# Reading a nanobody interface, substitution by substitution

The target is a dinitrogenase iron-molybdenum cofactor biosynthesis protein, or possibly one domain of it: MRIAVSATEADYNVAGVDPRFGRCSFFIIYDTETGEWSSFPNPAKDAVGGAAIKAVEFLKSKNVDVVVTGNLGPNATSSLTAAGIRAITGVTGKVLNAVKRAGE

The starting binder is a 118-residue nanobody: EVQLVESGGGLVQPGGSLRLSCAASGYTISDFYLGWYRQAPGKGREFVAAISSGGTIYYADSVKGRFTISRDNSKNTVYLQMNSLRAEDTAVYYCAAYNFSAGGKDYWGQGTQVTVSS

Folding the sequences together gives this model.
């Protein structure tokens, strides 16, 4: 299972959850099968429009199953559902703790 | 086929500088995120810096103010200028190209070793 967290910075050891989904600074991805972490600058952050849709396209390209984030708007919610990506919202605090919410 | 070839690694003393280059072939780099990742022994691959197709630049907090990423589209090349090097910067540095569109493929170089040691 591949879990993405919207993150304030790239280092998963210290990063906090970014409350924004579509315009978060980084996506940090944890693979529960390999135990590996990877960090990516969010390619949607600087989109003129459609940031939520572009962020979902990015996550789909990375085979993400679950995203953990703060806030979602209707466009983000619809796009994630269409892509088959489960969303866990209202999450704050450190990425290391936030990733555990995907098991719940 | 897209190929990325890194160069410019080596042995340097703390406080020194190196300039890494990544020459790309087989693609138009205007469509890609271009970035640098690094991997130290026993650690996962760590993000260092990236530049988007629109020119937006990202750095890991650990390298801000010391490293500078740039690109030259006419030479299909991305650069990483590394100043004020520290022992903790010792790693294999990988160039990466990523197309962020759905179905996009990531491309990685073979890596270049940077060793910061007195």
């Amino acid at each position: 299972m591949r879990i993405a967290v919207s993150a304030t910075e790239a280092d998963y050891n210290v990063a906090g959850v970014d409350p924004r989904f579509g315009r978060c600074s980084f996506f940090i991805i944890y693979d529960t099968e390999t135990g590996e972490w990877s960090s990516f600058p969010n390619p949607a952050k600087d989109a003129v429009g459609g940031a939520a849709i572009k962020a979902v396209e990015f996550l789909k390209s990375k085979n993400v199953d679950v995203v953990v984030t703060g806030n979602l708007g209707p466009n983000a919610t619809s796009s994630l559902t269409a892509a088959g990506i489960r969303a866990i919202t209202g999450v704050t605090g450190k990425v290391l703790n936030a990733v555990k919410r995907a098991g719940e | 086929e897209v190929q990325l070839v890194e160069s410019g690694g080596g042995l340097v003393q703390p406080g020194g500088s190196l300039r890494l280059s990544c020459a790309a072939s087989g693609y138009t780099i205007s469509d890609f995120y271009l970035g640098w990742y690094r991997q130290a022994p026993g650690k996962g691959r760590e993000f260092v810096a990236a530049i988007s197709s629109g020119g937006t630049i990202y750095y890991a907090d650990s390298v801000k103010g010391r490293f500078t990423i740039s690109r030259d589209n006419s030479k299909n090349t991305v650069y990483l200028q590394m100043n004020s090097l520290r022992a903790e910067d010792t790693a294999v540095y990988y160039c990466a190209a990523y197309n962020f569109s759905a179905g996009g493929k990531d491309y990685w170089g073979q890596g270049t070793q940077v060793t910061v040691s007195s």

The target site combines strand residues (S25, F26, S39 to P41), loop residues (E9, A10, N42 to D46) and a helical face (K54, E57, F58, S61, K62). Numbering is sequential along each chain, with no antibody scheme. Structures and outcomes alike are computed rather than measured, and each effect reflects how a model rates the predicted interface. Every variant is built on, and compared with, the best design so far, called the working design.

## 1. What do Y58L and Y98N do together?

They are predicted to weaken binding sharply. In CDR2, Y58 lies against target P41 and hydrogen-bonds to target D46, while Y98 in CDR3 grazes target F58 and K62. Leucine cannot make that hydrogen bond, and asparagine gives up the ring. Either loss could matter, but the variant has no reliable pose to examine.

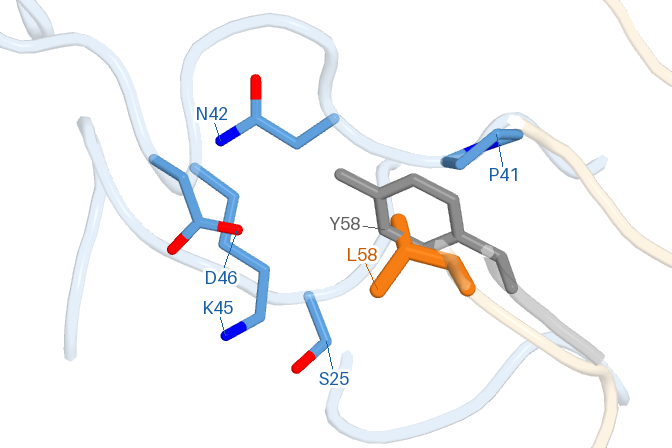
Y58L beside target P41, K45 and D46, with the old side chain gray, the new one orange and target residues blue. Dashes in these pictures mark polar contacts in a single prediction; the text counts only contacts that most of the models share.

## 2. How does Y33P fare in CDR1?

This substitution is predicted to weaken binding, and the model no longer places the nanobody with confidence. Y33 rests on target P43. Proline is also nonpolar, but it is short and constrains the backbone, so it may fail to reach P43 or may distort the loop.

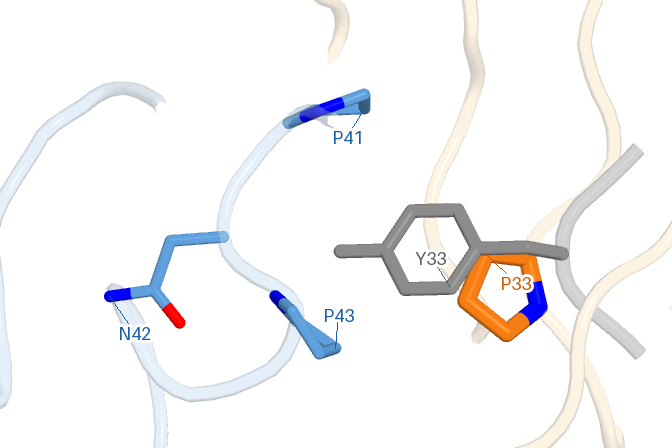
Y33P with target P41, N42 and P43.

## 3. What about Y33E with F100W?

Binding is predicted to weaken greatly, and the pose becomes uncertain. Both Y33 and CDR3's F100 press on target P43. Glutamate would bring a charge to that nonpolar ring, and tryptophan might crowd it, though the two effects cannot be separated.

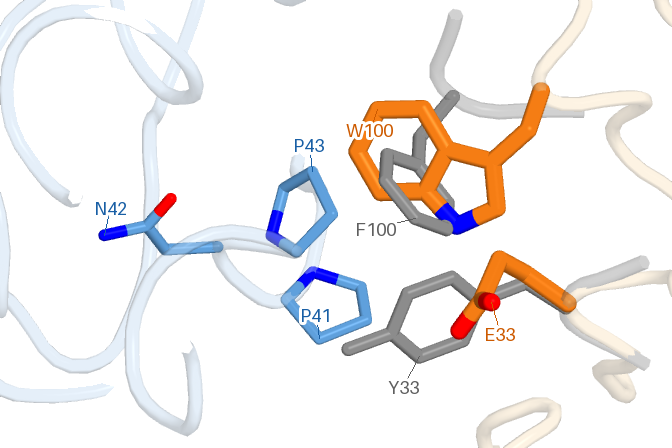
F100W and Y33E laid onto the earlier design's pose, with target P41, N42 and P43.

## 4. How does CDR3 take Y98R and S101Y?

The pair is predicted to weaken binding severely. Y98 only brushes target F58 and K62, as S101 does target S61. Arginine might be repelled by K62, and tyrosine needs far more room than serine. Without a trustworthy pose, both explanations remain guesses.

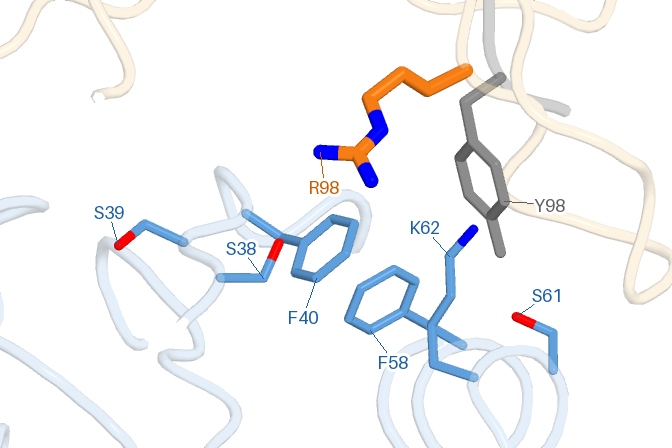
Y98R near target F40, F58, S61 and K62.

## 5. What happens when Y33E is paired with I29L?

The variant is predicted to weaken binding greatly, and no dependable pose emerges. I29, in CDR1, has no lasting contact with the target, and leucine is a conservative replacement. Suspicion therefore falls on the charge beside target P43, although Y33E is never tested alone.

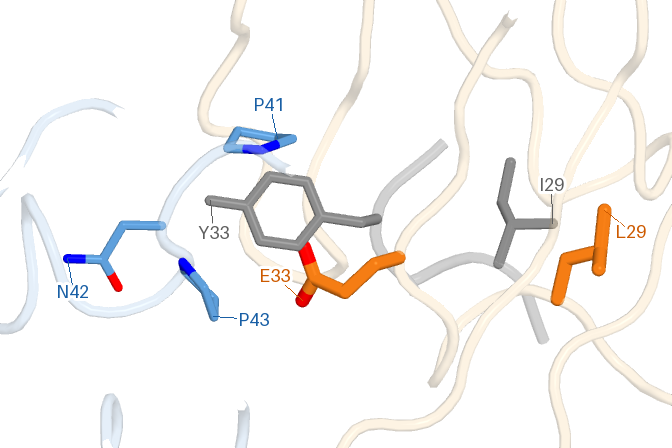
Y33E and I29L, with target P41, N42 and P43.

## 6. What does Y59G do in CDR2?

It is predicted to weaken binding. Y59 only skims target F26, and glycine makes no stable contact. So small a loss hardly explains the result; glycine may instead loosen the backbone next to the binder's Y58.

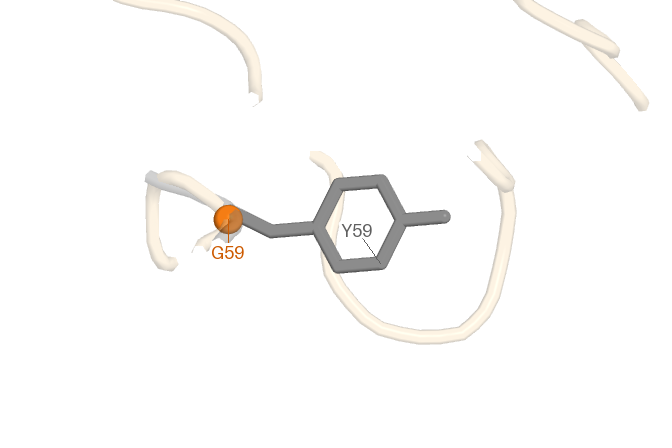
Y59G, with no target residue close enough to be drawn.

## 7. How do Y33L and G104P work out?

Together they are predicted to strengthen binding, and the variant becomes the working design. L33 reaches target P41 as well as P43, plausibly because a branched hydrocarbon fits well against the two prolines. In CDR3, P104 meets target E57, where glycine had no regular contact, and may stiffen the loop.

Elsewhere, binder Y37, Y58 and Y98 gain packing against target F40, K45 and P43 respectively, while binder T56 loses its packing on target D46. Neither substitution can take the credit alone.

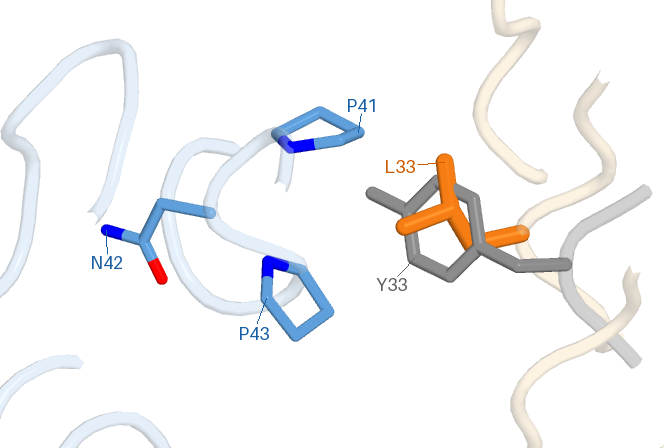
Y33L with target P41, N42 and P43.

## 8. What comes of G54V in CDR2?

Valine here is predicted to strengthen binding, so it joins the working design. Glycine makes no consistent contact, whereas V54 sits against target D46. Even a charged residue offers carbon atoms to pack against, and this added contact probably accounts for the gain.

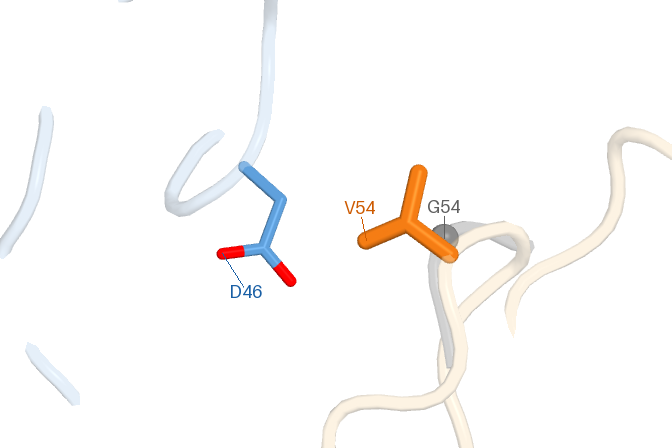
G54V beside target D46.

## 9. What follows from D106V in CDR3?

This single substitution is predicted to weaken binding drastically, leaving the pose unresolved. D106 forms a salt bridge with target K62, which valine cannot do. The charge pair probably anchors CDR3 to the helix.

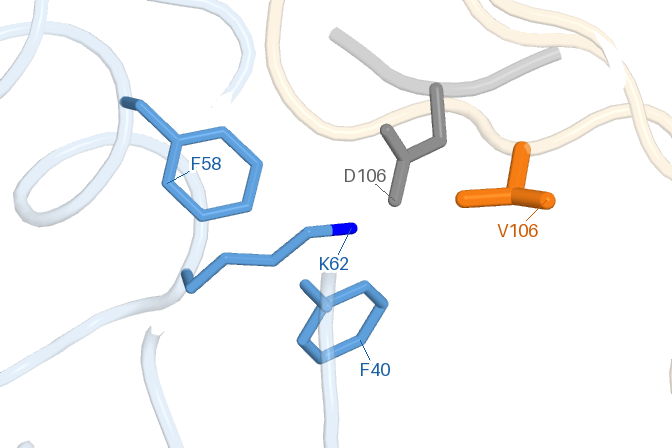
D106V with target F40, F58 and K62.

## 10. What is the effect of Y98K with P104M?

Binding is predicted to weaken steeply, with no convincing placement of the nanobody. Y98 now lies against target P43 and F58, while P104 only grazes target E57 and S61. Lysine would put a charge on a nonpolar patch, and methionine would release proline's hold on the backbone. Either may contribute.

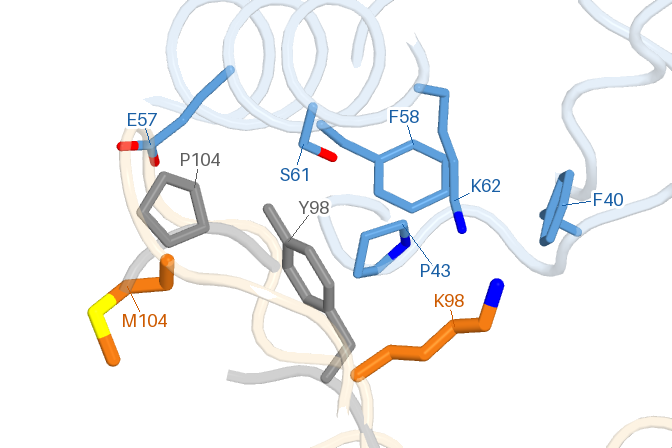
Y98K and P104M laid onto the earlier design's pose, with target P43, E57, F58 and S61.

## 11. Where do I57L and N99S lead?

They are predicted to strengthen binding, and both are carried forward. Neither position 57 in CDR2 nor 99 in CDR3 steadily touches the target, before or after. Framework Y37 regains a hydrogen bond to the backbone of target S39, present in the starting design. A subtle adjustment of the loops is possible, but the contacts do not settle the cause.

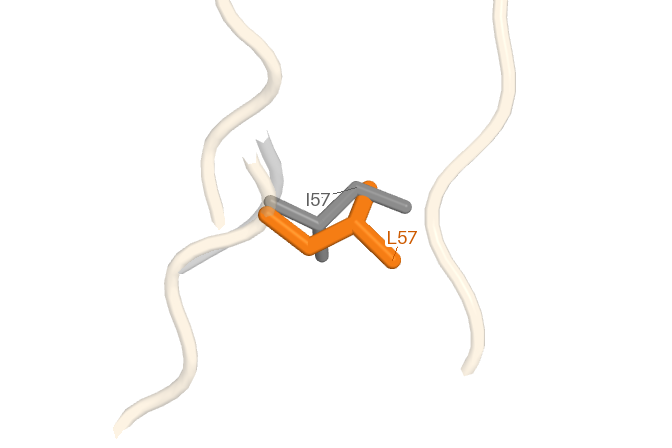
I57L, with no target residue near enough to be drawn.

## 12. What do A50W and Y98F bring?

This variant is predicted to weaken binding considerably. Like the residues they replace, W50 in CDR2 contacts target P41, and F98 contacts target P43 and F58. However, binder L33 loses target P41 and binder F100 loses target A44, while T56 packs on target D46 again. The bulky tryptophan may displace its neighbors, though the missing tyrosine hydroxyl could also matter.

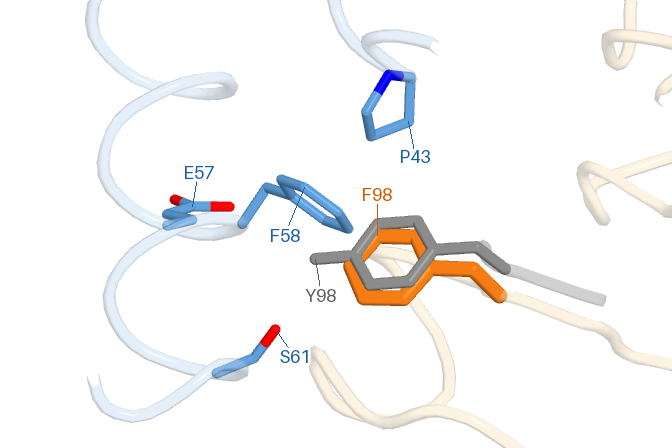
Y98F with target P43, E57, F58 and S61.

## 13. And what about D106E?

It is predicted to leave binding about the same, so the working design keeps D106. Glutamate preserves the salt bridge to target K62. Set beside D106V, this suggests that charge matters more than exact length. Binder Y37 loses its hydrogen bond to target S39 at no evident cost.

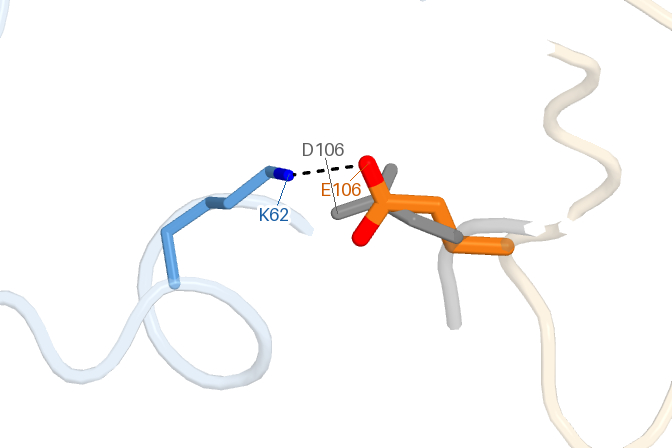
D106E with target K62.

## 14. How do S53D and K105Y compare with the working design?

Predicted binding is essentially unchanged, and neither substitution is kept. Position 53 in CDR2 stays clear of the target. In CDR3, K105 has no persistent partner, whereas Y105 hydrogen-bonds to target E57 and rests against it and S61. The new contacts may add little, or be offset by the aspartate or the loss of lysine's charge.

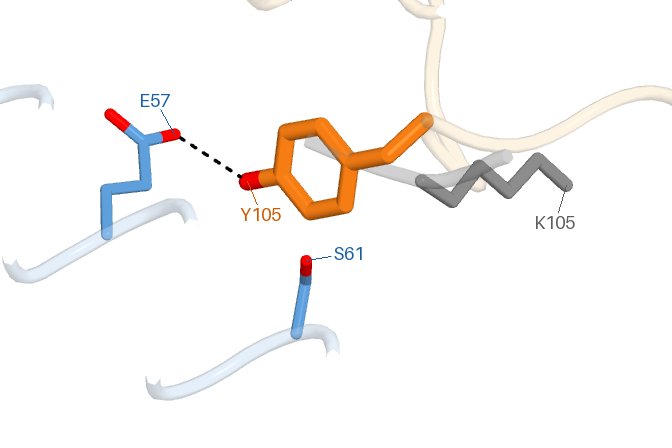
K105Y with target E57 and S61.

## 15. What results from T56R with Y98L?

The combination is predicted to weaken binding greatly. In CDR2, R56 replaces threonine's hydrogen bond to target D46 with a salt bridge, and packs against target K45 and D46. But L98 gives up target P43 and F58, only brushing F40 and P41. Binder Y37, A50 and Y58 also lose packing on target F40, P41 and K45 respectively. The new charge pair apparently cannot make up for these losses, whichever substitution causes them.

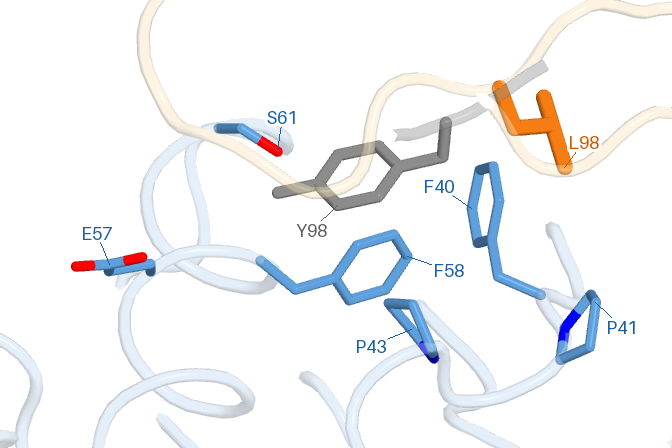
Y98L with target F40, P41, P43 and F58.

## 16. What does F100K do on its own?

It is predicted to weaken binding sharply. F100 nestles against target P43, A44 and K54. Lysine trades all of this for a salt bridge with target E57, and binder Y37 loses its contact with target F40. The ring's nonpolar packing seems to be worth much more than the charge pair.

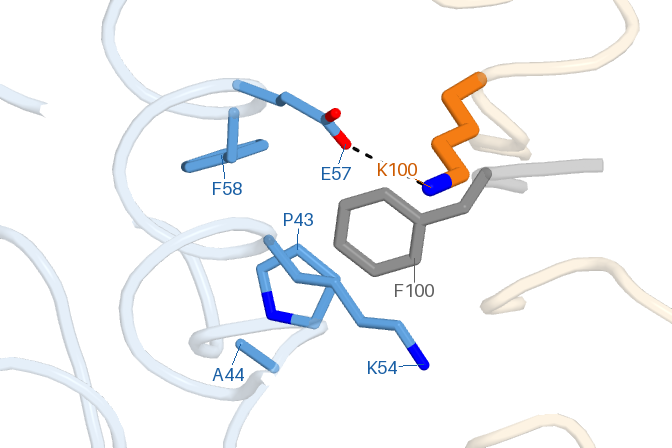
F100K with target P43, A44, K54 and E57.

## 17. How do T56M and F100G turn out?

Binding is predicted to weaken greatly, and the nanobody shifts on the target. M56 cannot keep threonine's hydrogen bond to target D46 and lands on target S78 and A82. G100 leaves target P43, A44 and K54, merely skirting S61 and K62. Binder L33, Y37 and F47 lose their contacts with target P41, S39 and A10 respectively. Removing two footholds at once probably lets the binder slide.

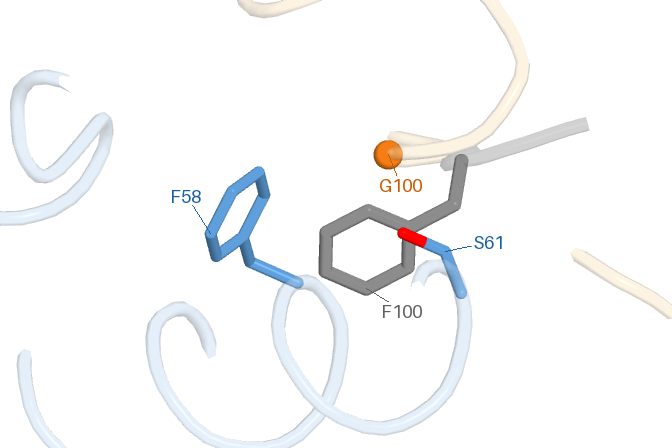
F100G with target F58 and S61, the old binder laid onto the new pose.

## The resulting design

The best design overall is variant 11, which carries Y33L, G54V, I57L, N99S and G104P. It has a confidently modelled interface and is predicted to bind far more strongly than the starting nanobody.

Its sequence is: EVQLVESGGGLVQPGGSLRLSCAASGYTISDFLLGWYRQAPGKGREFVAAISSVGTLYYADSVKGRFTISRDNSKNTVYLQMNSLRAEDTAVYYCAAYSFSAGPKDYWGQGTQVTVSS

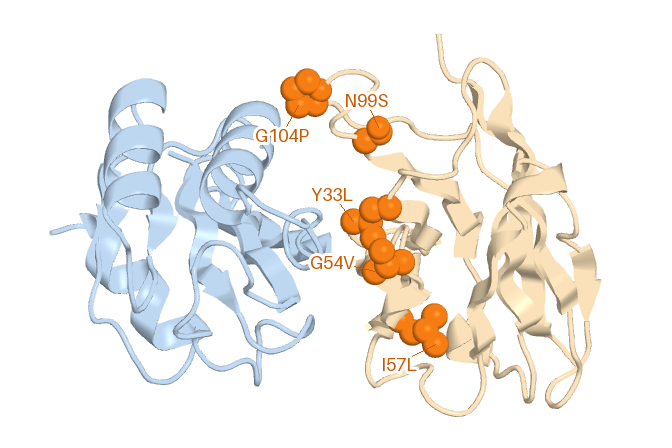
The whole final complex, with the target pale blue, the binder pale orange and side chains that differ from the start as orange spheres.

## What does this target want from a binder?

The predictions favor nonpolar cover over target P41 and P43, supplied by binder L33, A50, Y58, Y98 and F100. They support leucine at 33 (tested alongside P104), phenylalanine at 100 and, more tentatively, a small residue at 50. Tyrosine is the safest choice at 98: every variant replacing it is predicted to bind far more weakly, though each carries a second substitution.

Around this center, the predictions favor an acidic residue at 106 facing target K62, and valine at 54 against target D46, which also accepts hydrogen bonds from binder S52 and T56. Framework F47 covers target A10, F26 and P41, while Y37 meets target S39 and F40. Neither is varied, nor is binder D61, which sits near the like charge of target E9.

The predictions argue against charges at 33, 98 or 100, proline at 33, glycine at 59, removing the acid at 106, and trading nonpolar packing for a new salt bridge.